Minibinder design against a Sordariomycetes glutathione S-transferase

The target is a glutathione S-transferase from Sordariomycetes fungi, possibly a single domain of the full protein. Its binding site spans several helices, a short strand and nearby loops. The binder has 70 residues, arranged as four strands and a helix. All structures and changes in binding described here are computed, and none has been checked by experiment.

Target sequence: MGQGWSEPSQGGHSIHDPNTGLTIWESGAIVEYLTEKYDTEHKISFATGSPEAYETKQYLYFQASGQGPYYGQAAWFKKFHHEKLPSAVERYVKEMHRVTAVLDKILSEKKVAQGQDGPWLVGGRCSIADLSFASWTHVVPFIFDKTDYNLDDYQFVKNWHERMLARPGTAAGLGSTEKLA

Starting binder sequence: MEKYKKIFEKNGMDVEMKVFKVKGKPYDITKFRIVKNGKHPIEIYLRDDEGIENLVFVLLIVIILNDIFG

In silico complex, binder last:
Amino acid sequence: MGQGWSEPSQGGHSIHDPNTGLTIWESGAIVEYLTEKYDTEHKISFATGSPEAYETKQYLYFQASGQGPYYGQAAWFKKFHHEKLPSAVERYVKEMHRVTAVLDKILSEKKVAQGQDGPWLVGGRCSIADLSFASWTHVVPFIFDKTDYNLDDYQFVKNWHERMLARPGTAAGLGSTEKLA
Amino acid sequence: MEKYKKIFEKNGMDVEMKVFKVKGKPYDITKFRIVKNGKHPIEIYLRDDEGIENLVFVLLIVIILNDIFG
């Protein structure tokens, strides 16, 4: 049942792809694997080796080093730790604000031609660079009070997230939150 | 052998879950099986750790698969 299968690292996740036999962990690596293997039309990715593919890796690493760990610690101390530690919550919520401010500034500086959809982080269209941020951004209101963190303070990020939610695939995925919780 | 529980089926996305114990471990493993449009099942393995990080991860995978295979 699980004897030939490698267990996830503590606090980690993995996938197994029965079609290739690969078991892989780290969300950024998983997303790259899935798109390189299956996104042959490049609906949400860019050609391997292209400038856009490398720019995408930058955002995947930023998400993995900044958004995920700090949002995770903030959520832990806010809702799940056995003891209330307001100073720990404050410390990690401050990092949530820093990460969001960086994204807000990046988006604010991008040029979008009249009538074009955007801005997007890479290549003028939605990709895994953008989508990698969507799940945490979506769940924040279920964990934090608006006095802790309010996306309304970040209008470019708010608009960007709302544009992602309007996509059918994103809407279907995030619409399953309560079923998966 | 434990049976998968259907969690979600909409717009061609089929998500099933089961929980199983690992002998000699103090935790359970939650396994999701995700299929979009009957293609390319992906299996997700999670320890029964912090629920929110698991949720965030599964939501991301569901989004990606919907876009690739939708």

Each round is compared with the working design, the best binder up to that point, which is initially the starting sequence.

Round 1 makes the substitution P41L. Modelling suggests roughly unchanged binding, and Pro41 stays. This binder loop residue only grazes target Asp17, Pro18 and Asn19, whereas leucine forms a backbone hydrogen bond to Asn19. Elsewhere, binder Asn54 loses its hydrogen bond to target His13, so gains and losses may cancel.

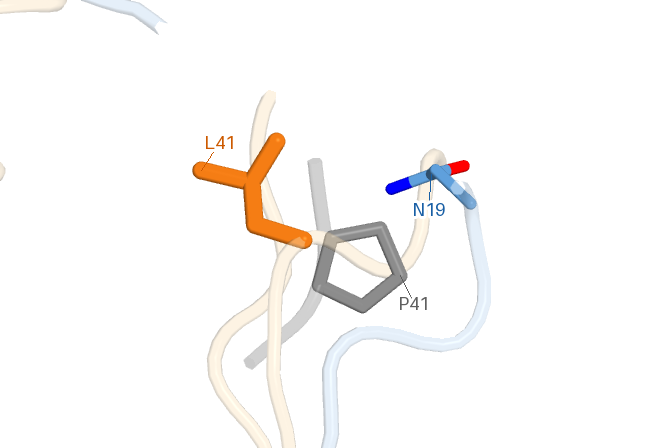
P41L beside target Asn19, with the old side chain in gray, the new one in orange and target residues in blue. Each close-up shows one of several predicted models, with close polar atoms joined by dashes; the text goes by what most predictions agree on, which may be fewer bonds.

In round 2, the binder bearing F69L is predicted to perform much like the working design, which is retained. Near the end of the binder helix, phenylalanine and leucine both rest against target Tyr38. That contact apparently does not require an aromatic ring.

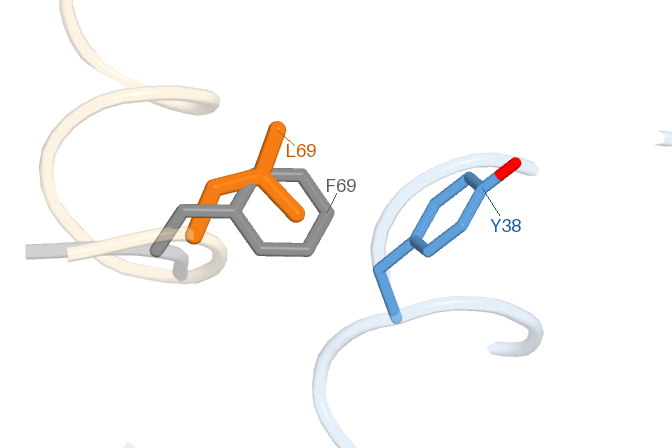
F69L with target Tyr38.

Following I68L in round 3, the binder is predicted to bind about as strongly as before, and Ile68 stays. Leucine preserves this helix position's packing against target Leu34, Tyr38, Asp39 and Ile44, but gives up contact with Thr35 and a backbone hydrogen bond to Lys43. A hydrophobic side chain of the same size seems sufficient.

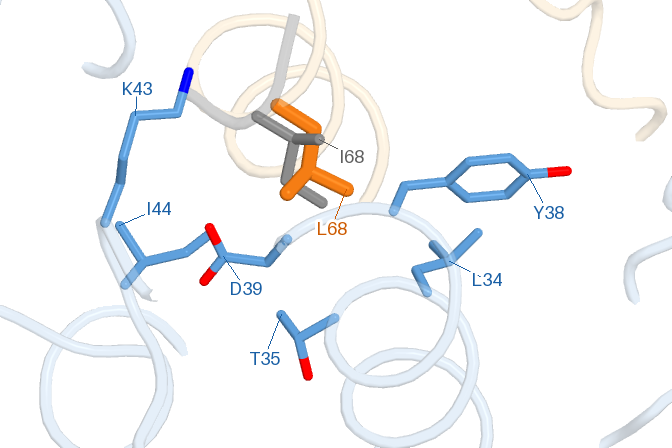
I68L with target Leu34, Thr35, Tyr38, Asp39, Lys43 and Ile44.

Round 4 combines F20Y, E43A and N54F. This variant is expected to bind less tightly than the working design and is dropped. On the binder's second strand, Tyr20 loses the contact phenylalanine makes with target Met1. On the fourth, Ala43 keeps the backbone hydrogen bond with target His16 but no longer packs against that residue. In the helix, Phe54 trades a hydrogen bond to target His13 for a glancing touch. Any of these losses could contribute.

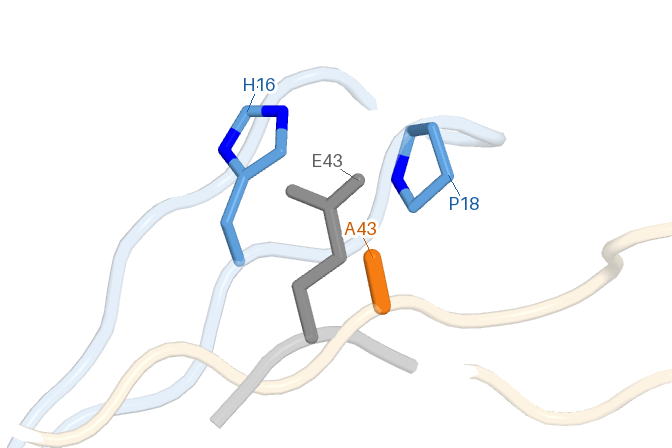
E43A with target His16 and Pro18.

In round 5, F57A seems to diminish predicted affinity, so Phe57 stays. Its ring projects from the binder helix to meet target His13, Ile15, Ser27 and Ile30, while alanine reaches only His13. The smaller side chain probably leaves a gap where the target's strand meets a helix.

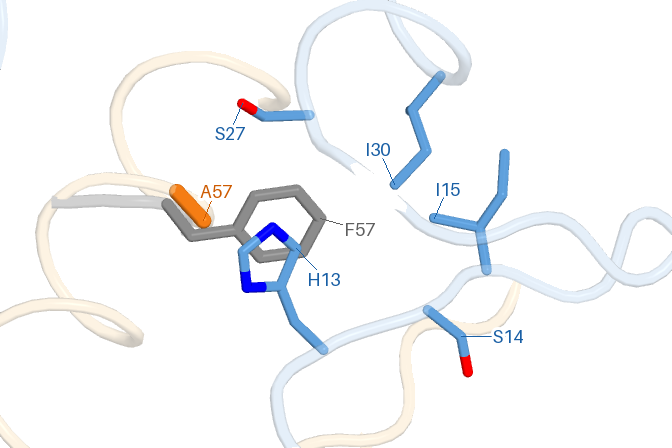
F57A with target His13, Ser14, Ile15, Ser27 and Ile30.

Round 6 tries L60I. Modelling points to similar binding, and Leu60 is retained. In the middle of the binder helix, isoleucine shifts the packing from target Val31 to Leu131 and keeps the backbone hydrogen bond to Ser135. Exchanging one hydrophobic partner for another appears to make little difference.

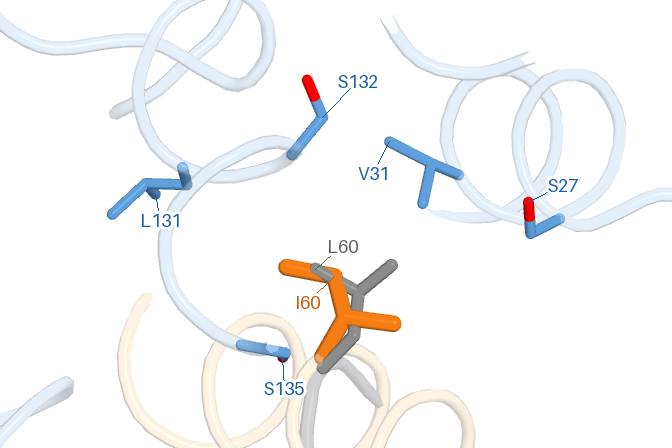
L60I with target Ser27, Val31, Leu131, Ser132 and Ser135.

In round 7, the binder bearing K10E, G51P and E53F is predicted to outperform the working design and replaces it. On the binder's first strand, Lys10 has no lasting target contact, but glutamate forms a salt bridge with target Lys179, replacing like charges with opposite ones. Early in the helix, Phe53 exchanges a backbone hydrogen bond to target His13 for packing against His13, Gly72 and Trp136, a partly aromatic surface that suits a ring. Neither Gly51 nor Pro51 holds a steady contact here, though proline may stiffen the start of the helix. This round cannot apportion the gain among the substitutions.

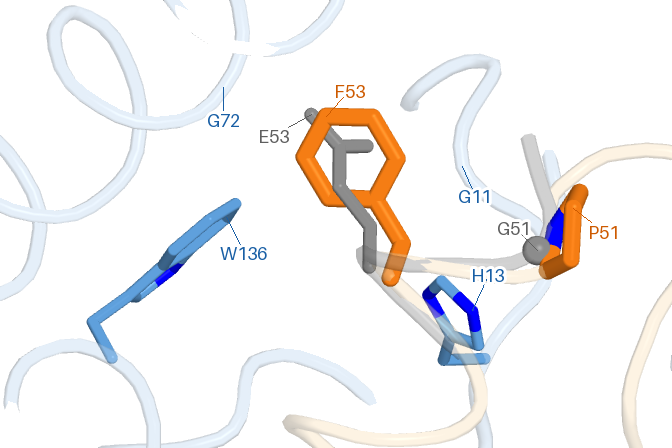
E53F and G51P with target Gly11, His13, Gly72 and Trp136.

Following I44F in round 8, the binder is predicted to bind more weakly, and the change is dropped. Binder Ile44, on the fourth strand, only brushes target Ser14 and Ile15, while phenylalanine packs against Ile15. However, binder Phe32, His40 and Tyr45 lose contact with target Leu180, Tyr38 and Gly4, respectively. The bulkier ring may disturb how the sheet sits.

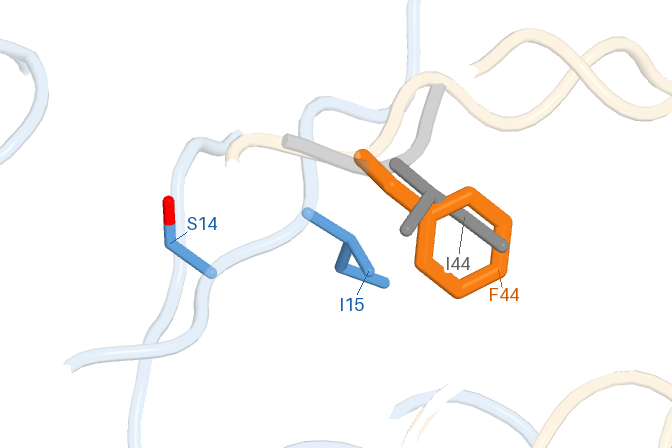
Binder substitution I44F with target Ser14 and Ile15.

Round 9 introduces I42H. The variant is expected to bind far less tightly than the working design and is set aside. Ile42, also on the binder's fourth strand, nestles against target Ile15, Asp17 and Leu34. Histidine leaves all of these and lies against Tyr38 instead. A polar ring is probably a poor match for the hydrophobic spot between Ile15 and Leu34.

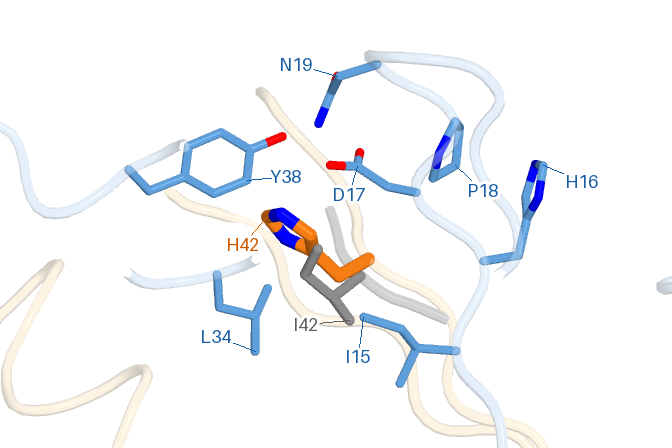
I42H with target Ile15, His16, Asp17, Pro18, Asn19, Leu34 and Tyr38.

In round 10, E43P seems to cut predicted affinity sharply, so Glu43 stays. The glutamate pairs backbone to backbone with target His16 and packs against His16 and Pro18. Proline lacks an amide hydrogen and fits strands poorly, which plausibly explains why the hydrogen bond disappears and only faint contact remains. Binder Glu10 also loses its salt bridge.

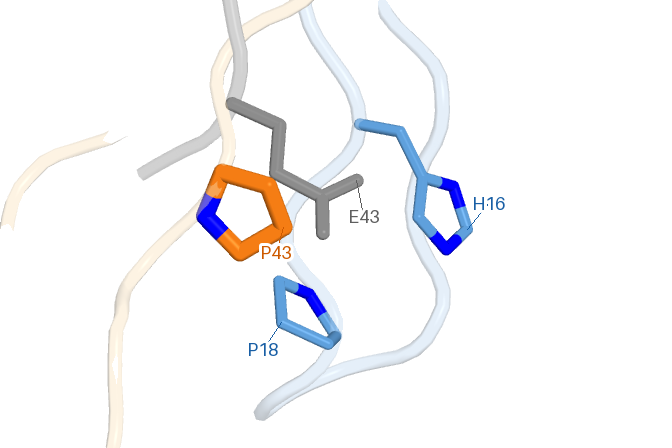
E43P with target His16 and Pro18.

Round 11 brings together E10M, F20Y and I63V. Modelling suggests poorer binding, and none is carried forward. Binder Met10 forfeits the salt bridge with target Lys179 and only skims Ala172 and Gly173. Binder position 20 has no steady contact with either side chain in this comparison. In the helix, the shorter Val63 keeps target Thr170, loses Leu131 and picks up Gly173 and Leu174. The missing charge pair is a plausible cause, but it is not isolated.

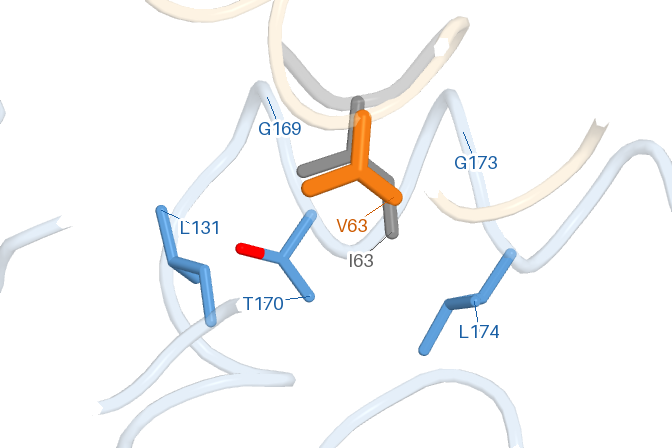
I63V with target Leu131, Gly169, Thr170, Gly173 and Leu174.

In round 12, the binder bearing G70D is predicted to do better than the working design and takes its place. Both glycine and aspartate at the binder's C-terminus make only marginal contact with target Lys43. A negative charge near that lysine could help, but no salt bridge appears. Distant contacts shift, with binder Ile7 reaching target Lys179 and binder Tyr27 hydrogen bonding to target Glu7. The local contacts do not explain the gain.

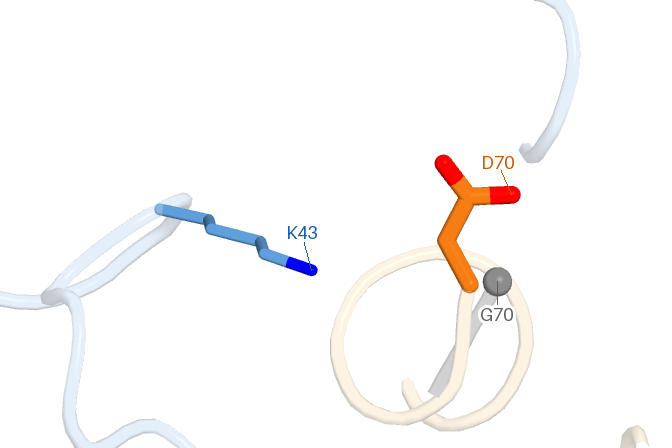
G70D with target Lys43.

Following E10L in round 13, the binder is predicted to bind much more weakly, and Glu10 stays. Leucine packs against target Ala172 but cannot form the salt bridge with Lys179. Because this substitution is made alone, it gives the clearest indication that binder position 10 benefits from a negative charge, for which hydrophobic packing does not compensate.

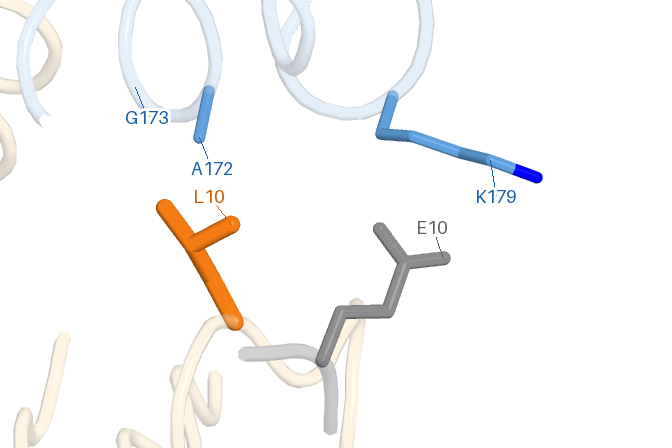
E10L with target Ala172, Gly173 and Lys179.

Round 14 tests V15F, R47Y and I68W. This variant is expected to bind less tightly than the working design and is not kept. On the binder's second strand, Phe15 loses valine's light touch on target Leu180. On the fourth, Tyr47 still lies against target Gly12 but lacks arginine's backbone hydrogen bond to it. In the helix, Trp68 keeps target Leu34 and Tyr38 while losing Thr35 and Asp39. Each larger or stiffer side chain may fit less well, though their effects cannot be separated.

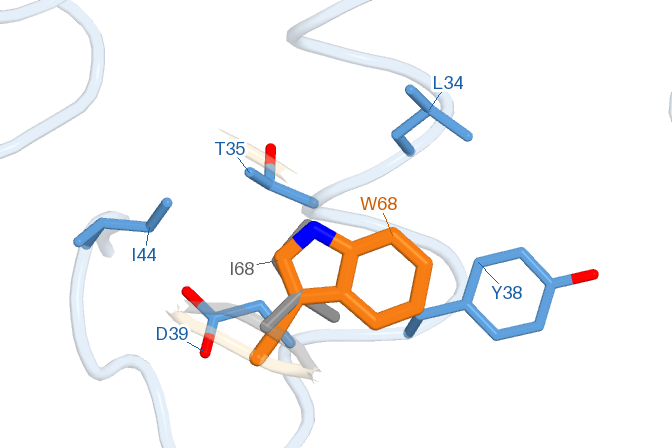
I68W with target Leu34, Thr35, Tyr38, Asp39 and Ile44.

In round 15, N11D, V15A and L46Y together seem to lower predicted affinity greatly, and they are dropped. Direct contacts change little. Binder loop residue 11 still grazes target Ala172, Ala15 loses a slight contact with target Leu180, and Tyr46 packs against target His13 as leucine does. Elsewhere, binder Ile7 and Phe8 lose contact with target Lys179 and Leu180, respectively. The contacts leave the size of the decline unexplained.

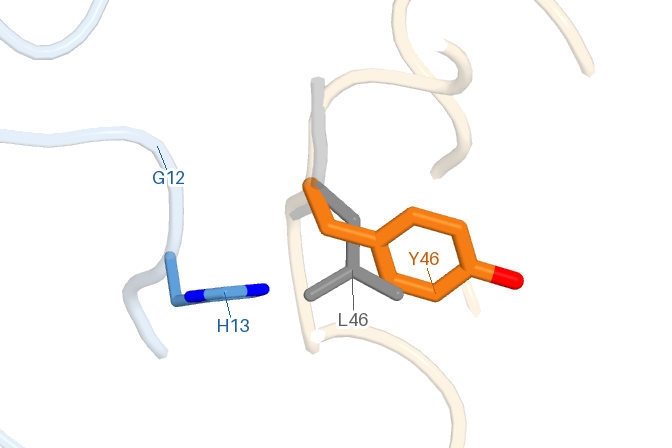
L46Y with target Gly12 and His13.

Round 16 applies E10K, F32Y and I44F. Modelling suggests far poorer binding, and the working design stands. Binder Lys10 loses the salt bridge and restores a positive charge near target Lys179. On the third strand, the more polar Tyr32 only brushes target Leu180, against which phenylalanine packs. Binder Phe44 again meets target Ile15. The result agrees with rounds 8 and 13, but does not show whether F32Y is harmful alone.

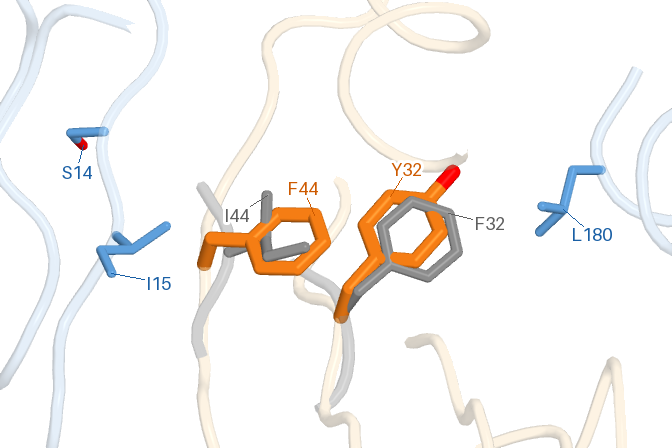
Binder substitutions I44F and F32Y with target Ser14, Ile15 and Leu180.

The best design overall comes from round 12 and carries K10E, G51P, E53F and G70D. It is predicted to bind far better than the starting binder, and its interface is modelled with confidence. In this complex, binder Pro51 also rests against target Phe80, and binder Phe53 packs against target Trp136.

Final binder sequence: MEKYKKIFEENGMDVEMKVFKVKGKPYDITKFRIVKNGKHPIEIYLRDDEPIFNLVFVLLIVIILNDIFD

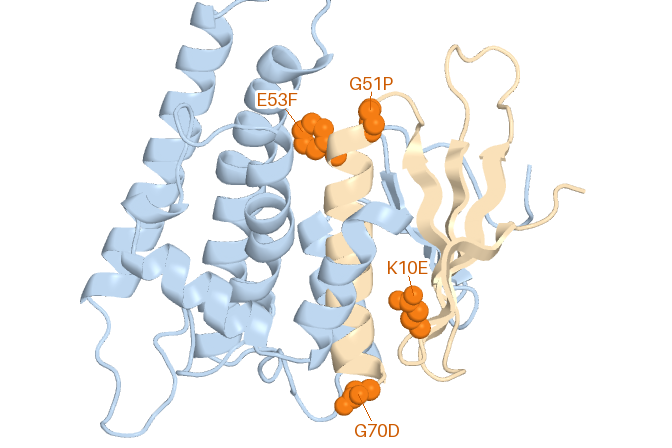
The whole final complex, with the target in pale blue, the binder in pale orange and side chains that differ from the start as orange spheres.

The predictions favor a binder that lays a hydrophobic helix across the target's helices and pairs a strand with target Gly12, Ser14 and His16. In the helix, they favor a large side chain such as phenylalanine at binder position 57, reaching target Ile15 and Ile30. Leucine and isoleucine both serve at 60 and 68, as do leucine and phenylalanine at 69. Pro51 and Phe53 belong to the favored design but are only tested as part of a group. Binder Ile52, Val56, Leu59 and Ile64 add further hydrophobic packing, and Asp67 pairs with target Arg167, though none of these is varied.

On the binder's strands, the predictions favor an aliphatic residue at 42 against target Ile15 and Leu34, a residue at 43 that can hydrogen bond through its backbone to target His16, and glutamate at 10 opposite target Lys179. Aspartate is preferred to glycine at 70, for uncertain reasons. They argue against shrinking Phe57 to alanine, placing histidine at 42, proline at 43 or phenylalanine at 44, and removing the negative charge at 10.